The target was bacterial large ribosomal subunit protein uL18.

Target sequence: MPKVDRDKRRKIRHKRIRSNIRGTSNKPRVYVKKSNRHIYAQAIDDIHNETIAATSSLSPEIDEEVDNATIENAKKVGSLMASELLEEGYEKIVFDRGGYPYHGQVKALADQMREEGLDF

Starting minibinder sequence: SEFERILREFKEALEQAESAREGYRAFQRAMKALGRSKSRPPYEFMLQLEEALIEFYRRLRARLAQQ

Modelled complex:
Amino acid sequence: MPKVDRDKRRKIRHKRIRSNIRGTSNKPRVYVKKSNRHIYAQAIDDIHNETIAATSSLSPEIDEEVDNATIENAKKVGSLMASELLEEGYEKIVFDRGGYPYHGQVKALADQMREEGLDF
Amino acid sequence: SEFERILREFKEALEQAESAREGYRAFQRAMKALGRSKSRPPYEFMLQLEEALIEFYRRLRARLAQQ
């Protein structure tokens, strides 16, 4: 059997998700990506092909731990993204799980953004 | 390539950065530049950005600890 390429499968799932959602200038798309050790979020205006905000568990405001890709760190990334977007005057977003299952770190990031006041 | 240019400019900005926040803001600019690209970056490129920032944080911490 051929070896499964998880990153390629994630990209296929993400392409399918993208066909159903788009960010705009008033309601940016918040896109999640994970690496082996870190989690990222970007707020994107798909109309103008512009990234409005970018956050990561690499932020100096997030304490480093032995395991850098944790639920707690995902919540902090969500909080930082929400803070930046709210400060810029955005209230509504479209959440893009990036082809990842909606649980664990991805869910924690999204839940925290809602708790901070983003509407989605 | 455009990805190599973004990485080079990021590393140059890290050379100028005097704090963790300045380094992280350079990282945010690199991420925003990638968002303006029509092509998705290779996975290895994302790892290079990560490693450069982590290495910057490590060197910064070591320098401050010697003061």
């Amino acid at each position: 059997m051929p070896k499964v390429d998880r990153d390629k499968r994630r990209k296929i799932r993400h392409k399918r998700i993208r066909s159903n959602i788009r960010g705009t200038s008033n309601k940016p798309r918040v896109y999640v990506k994970k690496s082996n050790r870190h989690i990222y979020a970007q707020a994107i205006d798909d109309i103008h092909n512009e990234t409005i905000a970018a956050t990561s568990s690499l932020s100096p405001e997030i304490d480093e731990e032995v395991d850098n890709a944790t639920i707690e760190n995902a919540k902090k990334v969500g909080s930082l993204m929400a803070s930046e977007l709210l400060e810029e005057g955005y209230e509504k977003i479209v959440f893009d799980r990036g082809g990842y299952p909606y649980h664990g770190q991805v869910k924690a990031l999204a839940d925290q953004m809602r708790e901070e006041g983003l509407d989605f | 390539s455009e990805f190599e240019r973004i990485l080079r400019e990021f590393k140059e900005a890290l050379e100028q950065a005097e704090s963790a926040r300045e380094g992280y803001r350079a990282f945010q600019r690199a991420m925003k530049a990638l968002g303006r690209s029509k092509s998705r970056p290779p996975y290895e490129f994302m790892l290079q950005l990560e490693e450069a920032l982590i290495e910057f944080y490590r060197r910064l911490r070591a320098r401050l600890a010697q003061q």

Every structure and effect described here came from computational prediction, not from measurement.

## Mutant 1: R36I + R59E

The binder's loop residue Arg36 hydrogen-bonded through its backbone to target Asn49, while Arg59 in helix 3 had no stable contact. The mutant ranked about level with the start and was not kept. Ile36 only grazed Asn49, and binder Tyr43 and Met46 gained packing on target Lys33 and Tyr40, respectively. Neither arginine appeared essential.

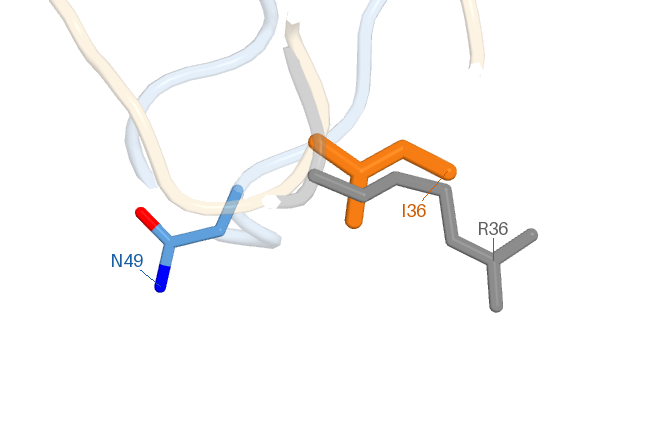
R36I beside target Asn49, with the old side chain gray, the new one orange and the target blue. These views use one predicted model apiece and draw its polar contacts as dashes; only those that persist from model to model count as bonds in the text.

## Mutant 2: K38R + L53N

Binder Lys38, in the loop, brushed target Asn49, and Leu53 in helix 3 packed against target Leu58. The pair was predicted to diminish binding sharply. No reliable pose emerged. Putting a polar amide against a leucine seemed a likelier cause than exchanging two basic residues, though the edits were not separated.

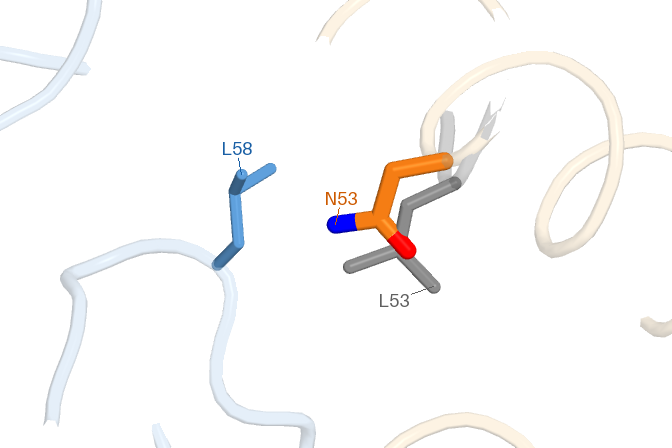
L53N beside target Leu58.

## Mutant 3: F27I + K32S

In binder helix 2, Phe27 rested on target Tyr40 and Leu58, and Lys32 on target Thr51 and Ala53. This mutant ranked far worse and could not be placed with confidence. Both replacements were shorter and less suited to a helix, so packing and helix stability may both have suffered.

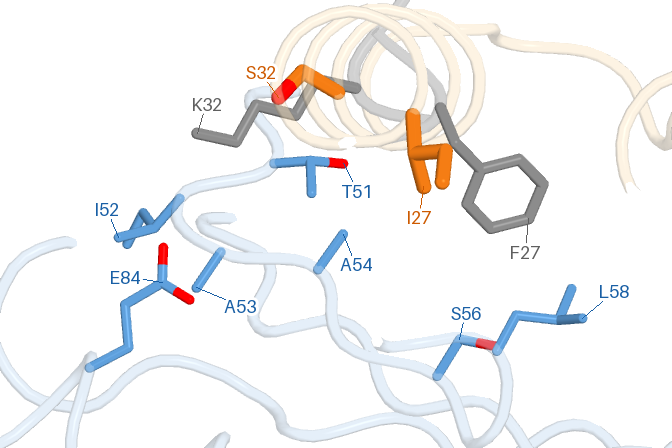
F27I + K32S with target Thr51, Ala53 and Leu58.

## Mutant 4: R40G + L53F

The binder's loop residue Arg40 lightly touched target His14 and Tyr31, while Leu53 lay against target Leu58. The ranking hardly moved, so the start remained the working design. Phe53 kept the Leu58 contact and reached target Val66, suggesting room for a larger hydrophobic group. Other gains and losses may have cancelled: binder Tyr57, for example, gained packing on target Glu64 but lost its hydrogen bond to the Leu58 backbone.

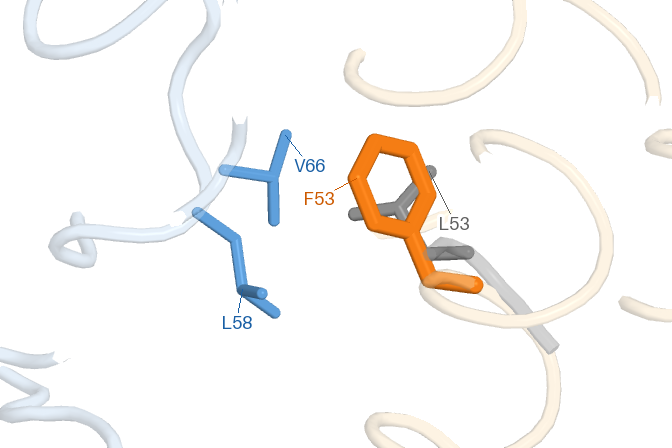
L53F with target Leu58 and Val66.

## Mutant 5: R36F + S39D

Both edits fell in the binder's loop, where Arg36 made its backbone bond to target Asn49 and Ser39 had no lasting partner. The mutant ranked better and became the working design. Phe36 packed against target Tyr31 and Gln42, binder Met46 gained packing on target Tyr40, and Asp39 made no stable contact in this model. The aromatic ring plausibly covered a surface that isoleucine had missed in mutant 1, although the added negative charge could also have helped near the target's basic residues.

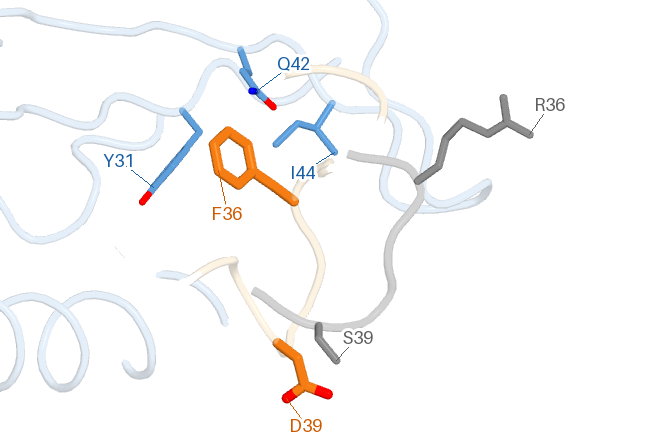
R36F + S39D with target Tyr31, Gln42 and Ile44.

## Mutant 6: F36I + L53E

Binder Phe36 now sat on target Tyr31 and Gln42, and Leu53 still met target Leu58. Predicted binding fell steeply, and no dependable pose remained. Isoleucine at 36 had been tolerated in the starting design, so the charge placed against Leu58 was the stronger suspect, perhaps compounded by loss of the ring.

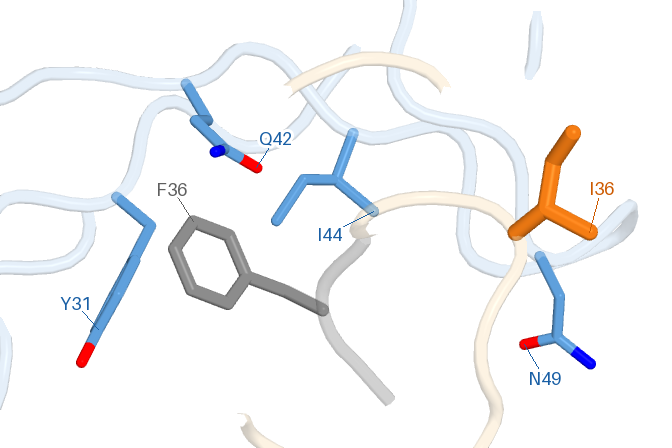
F36I with target Tyr31, Gln42, Ile44 and Asn49.

## Mutant 7: F27I + E51F

Binder Phe27 bridged target Tyr40 and Leu58, whereas Glu51 in helix 3 only skimmed target Arg37. The result ranked far worse than the working design, with its placement uncertain. Two poor outcomes sharing F27I suggested that a branched aliphatic side chain could not replace this ring, though each included another edit.

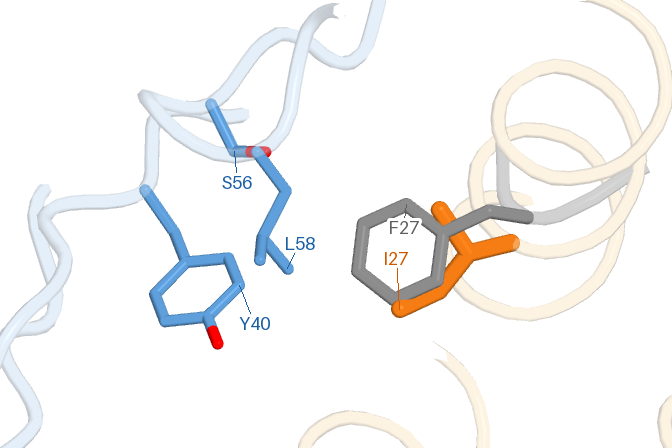
F27I with target Tyr40, Ser56 and Leu58.

## Mutant 8: R21K + M46Q

Arg21 in binder helix 2 lay at the edge of target Pro60 and Glu61, and Met46 in helix 3 packed against target Lys33 and Tyr40. The edits were predicted to diminish binding. Lys21 grazed only Pro60, Gln46 grazed only Lys33, and binder Glu50 lost its packing on target His38. Polar glutamine was probably a poorer match than methionine for the tyrosine ring and the lysine's hydrocarbon stem.

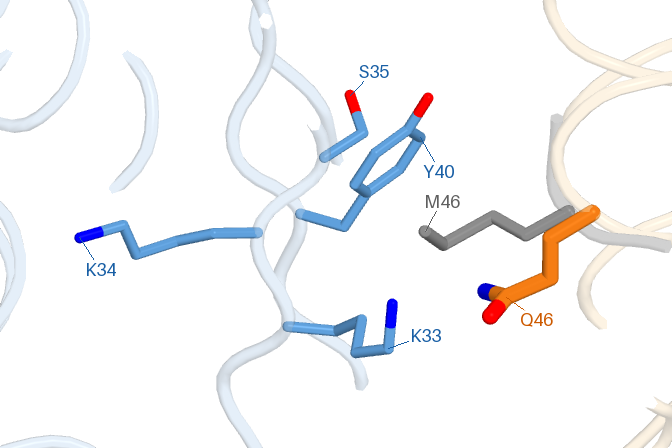
M46Q with target Lys33, Lys34, Ser35 and Tyr40.

## Mutant 9: R40W + Y43F

Binder Arg40 leaned on target Tyr31, while Tyr43 in helix 3 packed on target Ser35 and hydrogen-bonded to the backbone of target Asn36. This combination ranked worse. Trp40 found no stable partner, and Phe43 lay against target Lys33, Lys34, Ser35 and Tyr40. That wider packing apparently did not make up for losing the hydrogen bond and the arginine's contact.

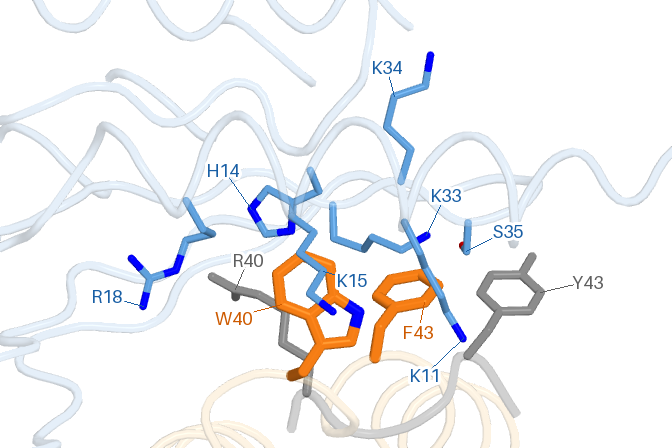
R40W + Y43F with target His14, Lys33, Lys34 and Ser35.

## Mutant 10: A20L + E50I

Ala20 in binder helix 2 touched target Pro60. Binder Glu50, in helix 3, hydrogen-bonded to target Ser35 and Tyr40, formed a salt bridge with Arg37, and packed on His38 and Leu58. A large drop in predicted binding followed, leaving no trustworthy pose. Isoleucine could supply none of those polar bonds, which was the likeliest reason, but leucine might also have crowded Pro60.

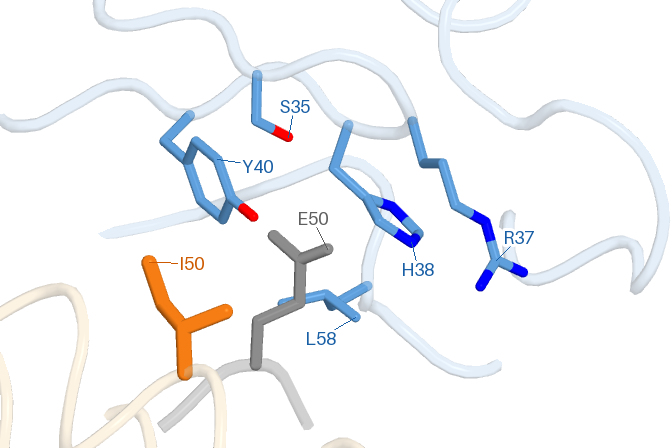
E50I with target Ser35, Arg37, His38, Tyr40 and Leu58.

## Mutant 11: K32F + F36H

Binder Lys32 lay along target Thr51 and Ala53, and Phe36 covered target Tyr31 and Gln42. The mutant ranked much worse, and its contacts could not be assigned. The smaller, more polar histidine may have packed poorly, or a rigid ring at 32 may not have fitted where flexible lysine had.

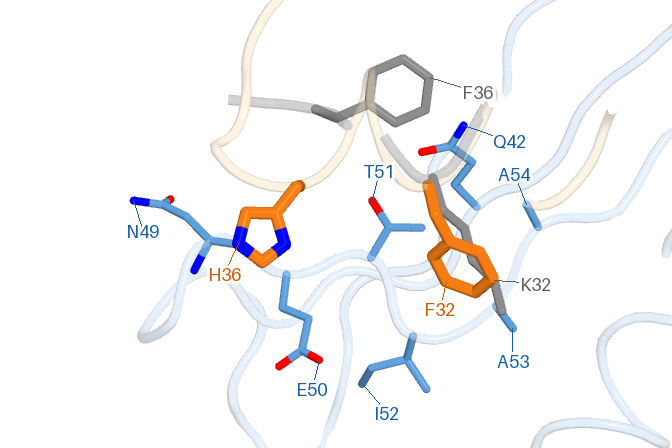
K32F + F36H with target Gln42, Thr51 and Ala53.

## Mutant 12: Y43T + Y57W

These tyrosines in binder helix 3 both hydrogen-bonded to the target's backbone, Tyr43 at Asn36 and Tyr57 at Leu58. Tyr43 also packed on target Ser35. Replacing them was predicted to diminish binding greatly, and the pose was unresolved. Threonine lacks tyrosine's reach and tryptophan lacks its hydroxyl, so either edit could have been responsible.

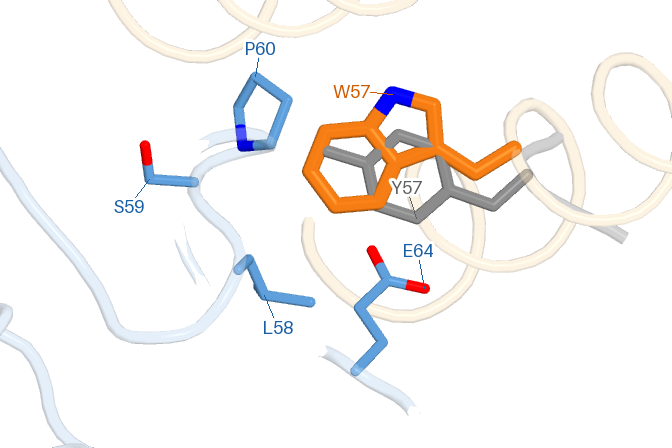
Y57W with target Leu58, Ser59, Pro60 and Glu64.

## Mutant 13: P41A + I54V

Pro41 in the binder's loop had no persistent contact, and Ile54 in helix 3 packed against target Leu58. Ranking better, this mutant became the working design. The pose shifted, the Ala41 backbone hydrogen-bonded to target Lys11, and Val54 only brushed target His38 and Leu58.

Binder Tyr24 and Lys38 gained hydrogen bonds to target Ser56 and Asn49, respectively, and binder Phe36 reached target Tyr40. Meanwhile, binder Lys32 came away from target Thr51, and Met46 from target Tyr40. Removing proline frees a backbone amide and may have let the loop settle differently, though the smaller valine could also have allowed the shift.

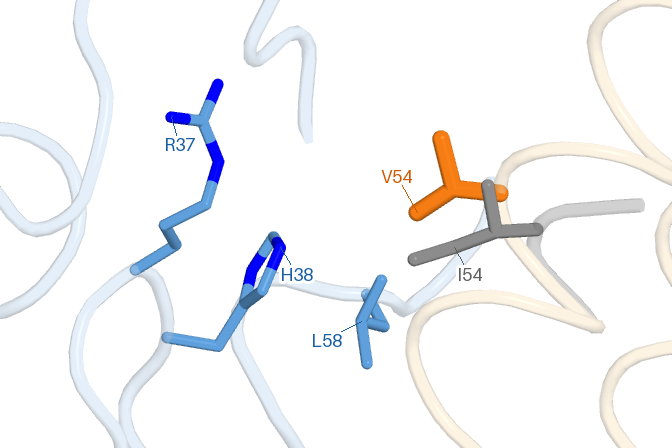
I54V with target Arg37, His38 and Leu58.

## Mutant 14: M31H + L47F

Met31 in binder helix 2 rested on target Tyr40, while Leu47 in helix 3 scarcely reached target Ser35. The pair ranked far worse. In a shifted pose, His31 packed on target Tyr40, Gln42 and Ala54 and made a backbone hydrogen bond to Gln42, while Phe47 had no stable partner. Binder Lys32 and Met46 regained packing, but Ala20 left target Pro60, Phe36 left target Tyr40, and Tyr24 lost one bond to target Ser56. The lost contacts may have mattered more, but the exchange did not clearly explain so large a drop.

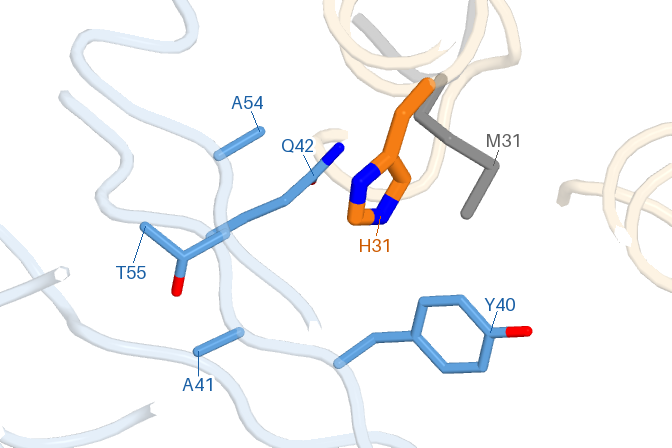
M31H with target Tyr40, Gln42 and Ala54.

## Mutant 15: Y24M + E44M

Tyr24 in binder helix 2 hydrogen-bonded to the backbone and side chain of target Ser56 and lay across Leu58, Ser59 and Pro60. Binder Glu44, in helix 3, touched target Val4. Modelled binding was greatly diminished, with no convincing pose. Methionine offered neither the ring nor the hydroxyl of Tyr24, making that edit the more probable cause.

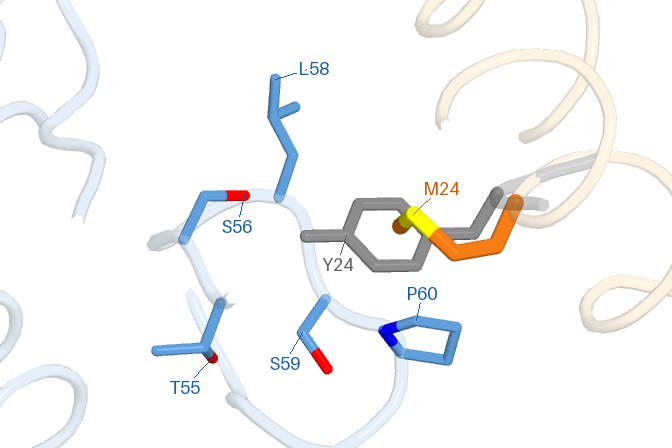
Y24M with target Ser56, Leu58, Ser59 and Pro60.

## Mutant 16: Q28L + Y43L

Gln28 in binder helix 2 made only glancing contact with target Ala54, and binder Tyr43 by now packed on target Lys3 and Asp7. These edits were predicted to boost binding and joined the working design. Leu28 packed against Ala54 and Leu43 against target Ser35. Binder Met46 traded target Ser35 for Tyr40, while Ala41 lost its bond to target Lys11. Leucine plausibly suited the alanine's methyl group better than glutamine had, and the edit at 43 may have helped helix 3 settle; their shares were not separable.

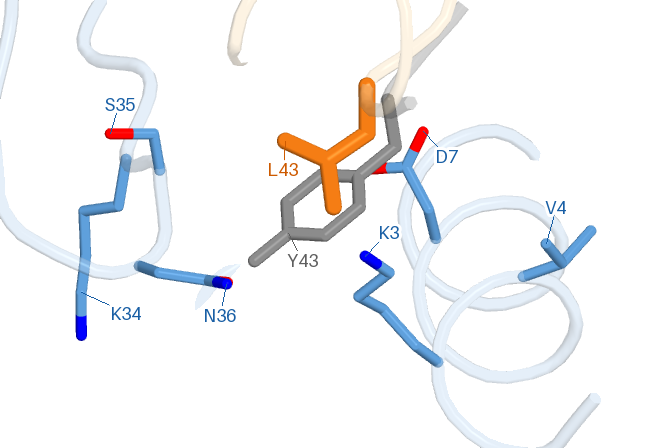
Y43L with target Lys3, Asp7 and Ser35.

## Mutant 17: D39G + R61Y

The binder's Asp39 now formed salt bridges with target Arg10 and Lys33, and both hydrogen-bonded to and packed on target His14 and Tyr31. Binder Arg61, in helix 3, had no regular partner. The mutant ranked far worse and could not be positioned reliably. Glycine removed the carboxylate and probably loosened the loop, a more direct explanation than the change at 61.

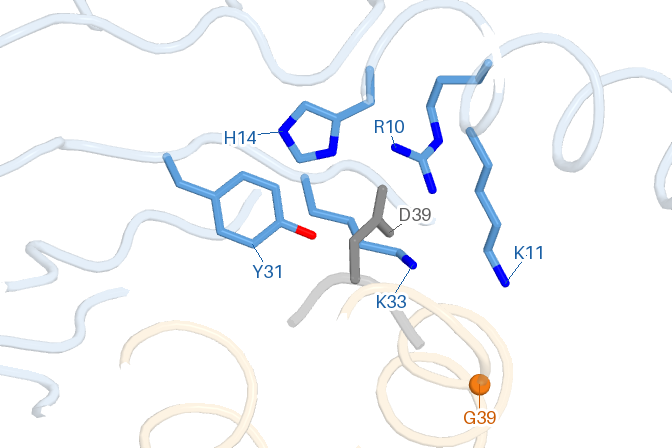
D39G with target Arg10, His14, Tyr31 and Lys33.

## Mutant 18: Y24K + D39E

Binder Tyr24 held target Ser56 and the Leu58 to Pro60 loop, while binder Asp39 engaged target Arg10, His14, Tyr31 and Lys33. Together the edits were predicted to diminish binding severely, and the pose became uncertain. Lysine, like methionine earlier, probably could not stand in for tyrosine. Glutamate kept the charge at 39, but whether its extra length hurt remained unknown.

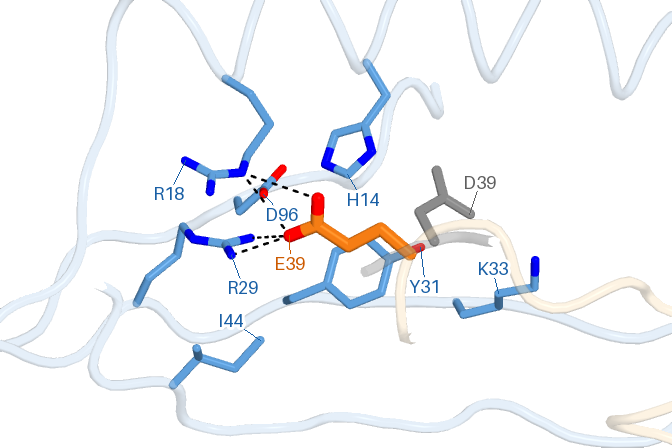
D39E with target His14, Tyr31 and Lys33.

## What the target wanted

Mutant 16 was the best design overall and ranked far better than the start. It carried Q28L + R36F + S39D + P41A + Y43L + I54V.

Final sequence: SEFERILREFKEALEQAESAREGYRAFLRAMKALGFSKDRAPLEFMLQLEEALVEFYRRLRARLAQQ

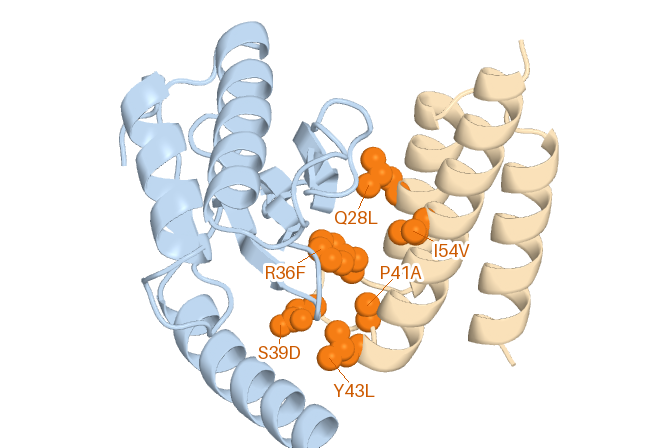
The final complex, with the target pale blue, the binder pale orange and side chains that differ from the start as orange spheres.

The predictions favored hydrophobic cover for target Tyr40 and Leu58. In the confidently modelled final interface, binder Phe27 spanned both, Met31 and Met46 met Tyr40, and Leu53 met Leu58. Position 53 tolerated phenylalanine, whereas mutants with asparagine or glutamate there ranked far worse. Around this core, binder Ala20, Leu28 and Leu43 packed on target Pro60, Ala54 and Ser35, respectively.

The favored polar anchors on the binder were tyrosine at 24 for target Ser56, glutamate at 50 for target Ser35 and Tyr40, and, less certainly, tyrosine at 57 for the target's Leu58 backbone. The best-ranked loop combined phenylalanine at 36 against target Tyr31 and Gln42, aspartate at 39 between target Arg10 and Lys33, and alanine at 41, whose backbone ended up bonded to Lys33.

The predictions argued against replacing the binder's Tyr24, Phe27 or Phe36, removing its carboxylates at 39 or 50, or making positions 46 and 53 polar. Added bulk or extra contacts did not ensure a better rank. Because every mutant paired two edits, each of these single-position preferences remained an inference.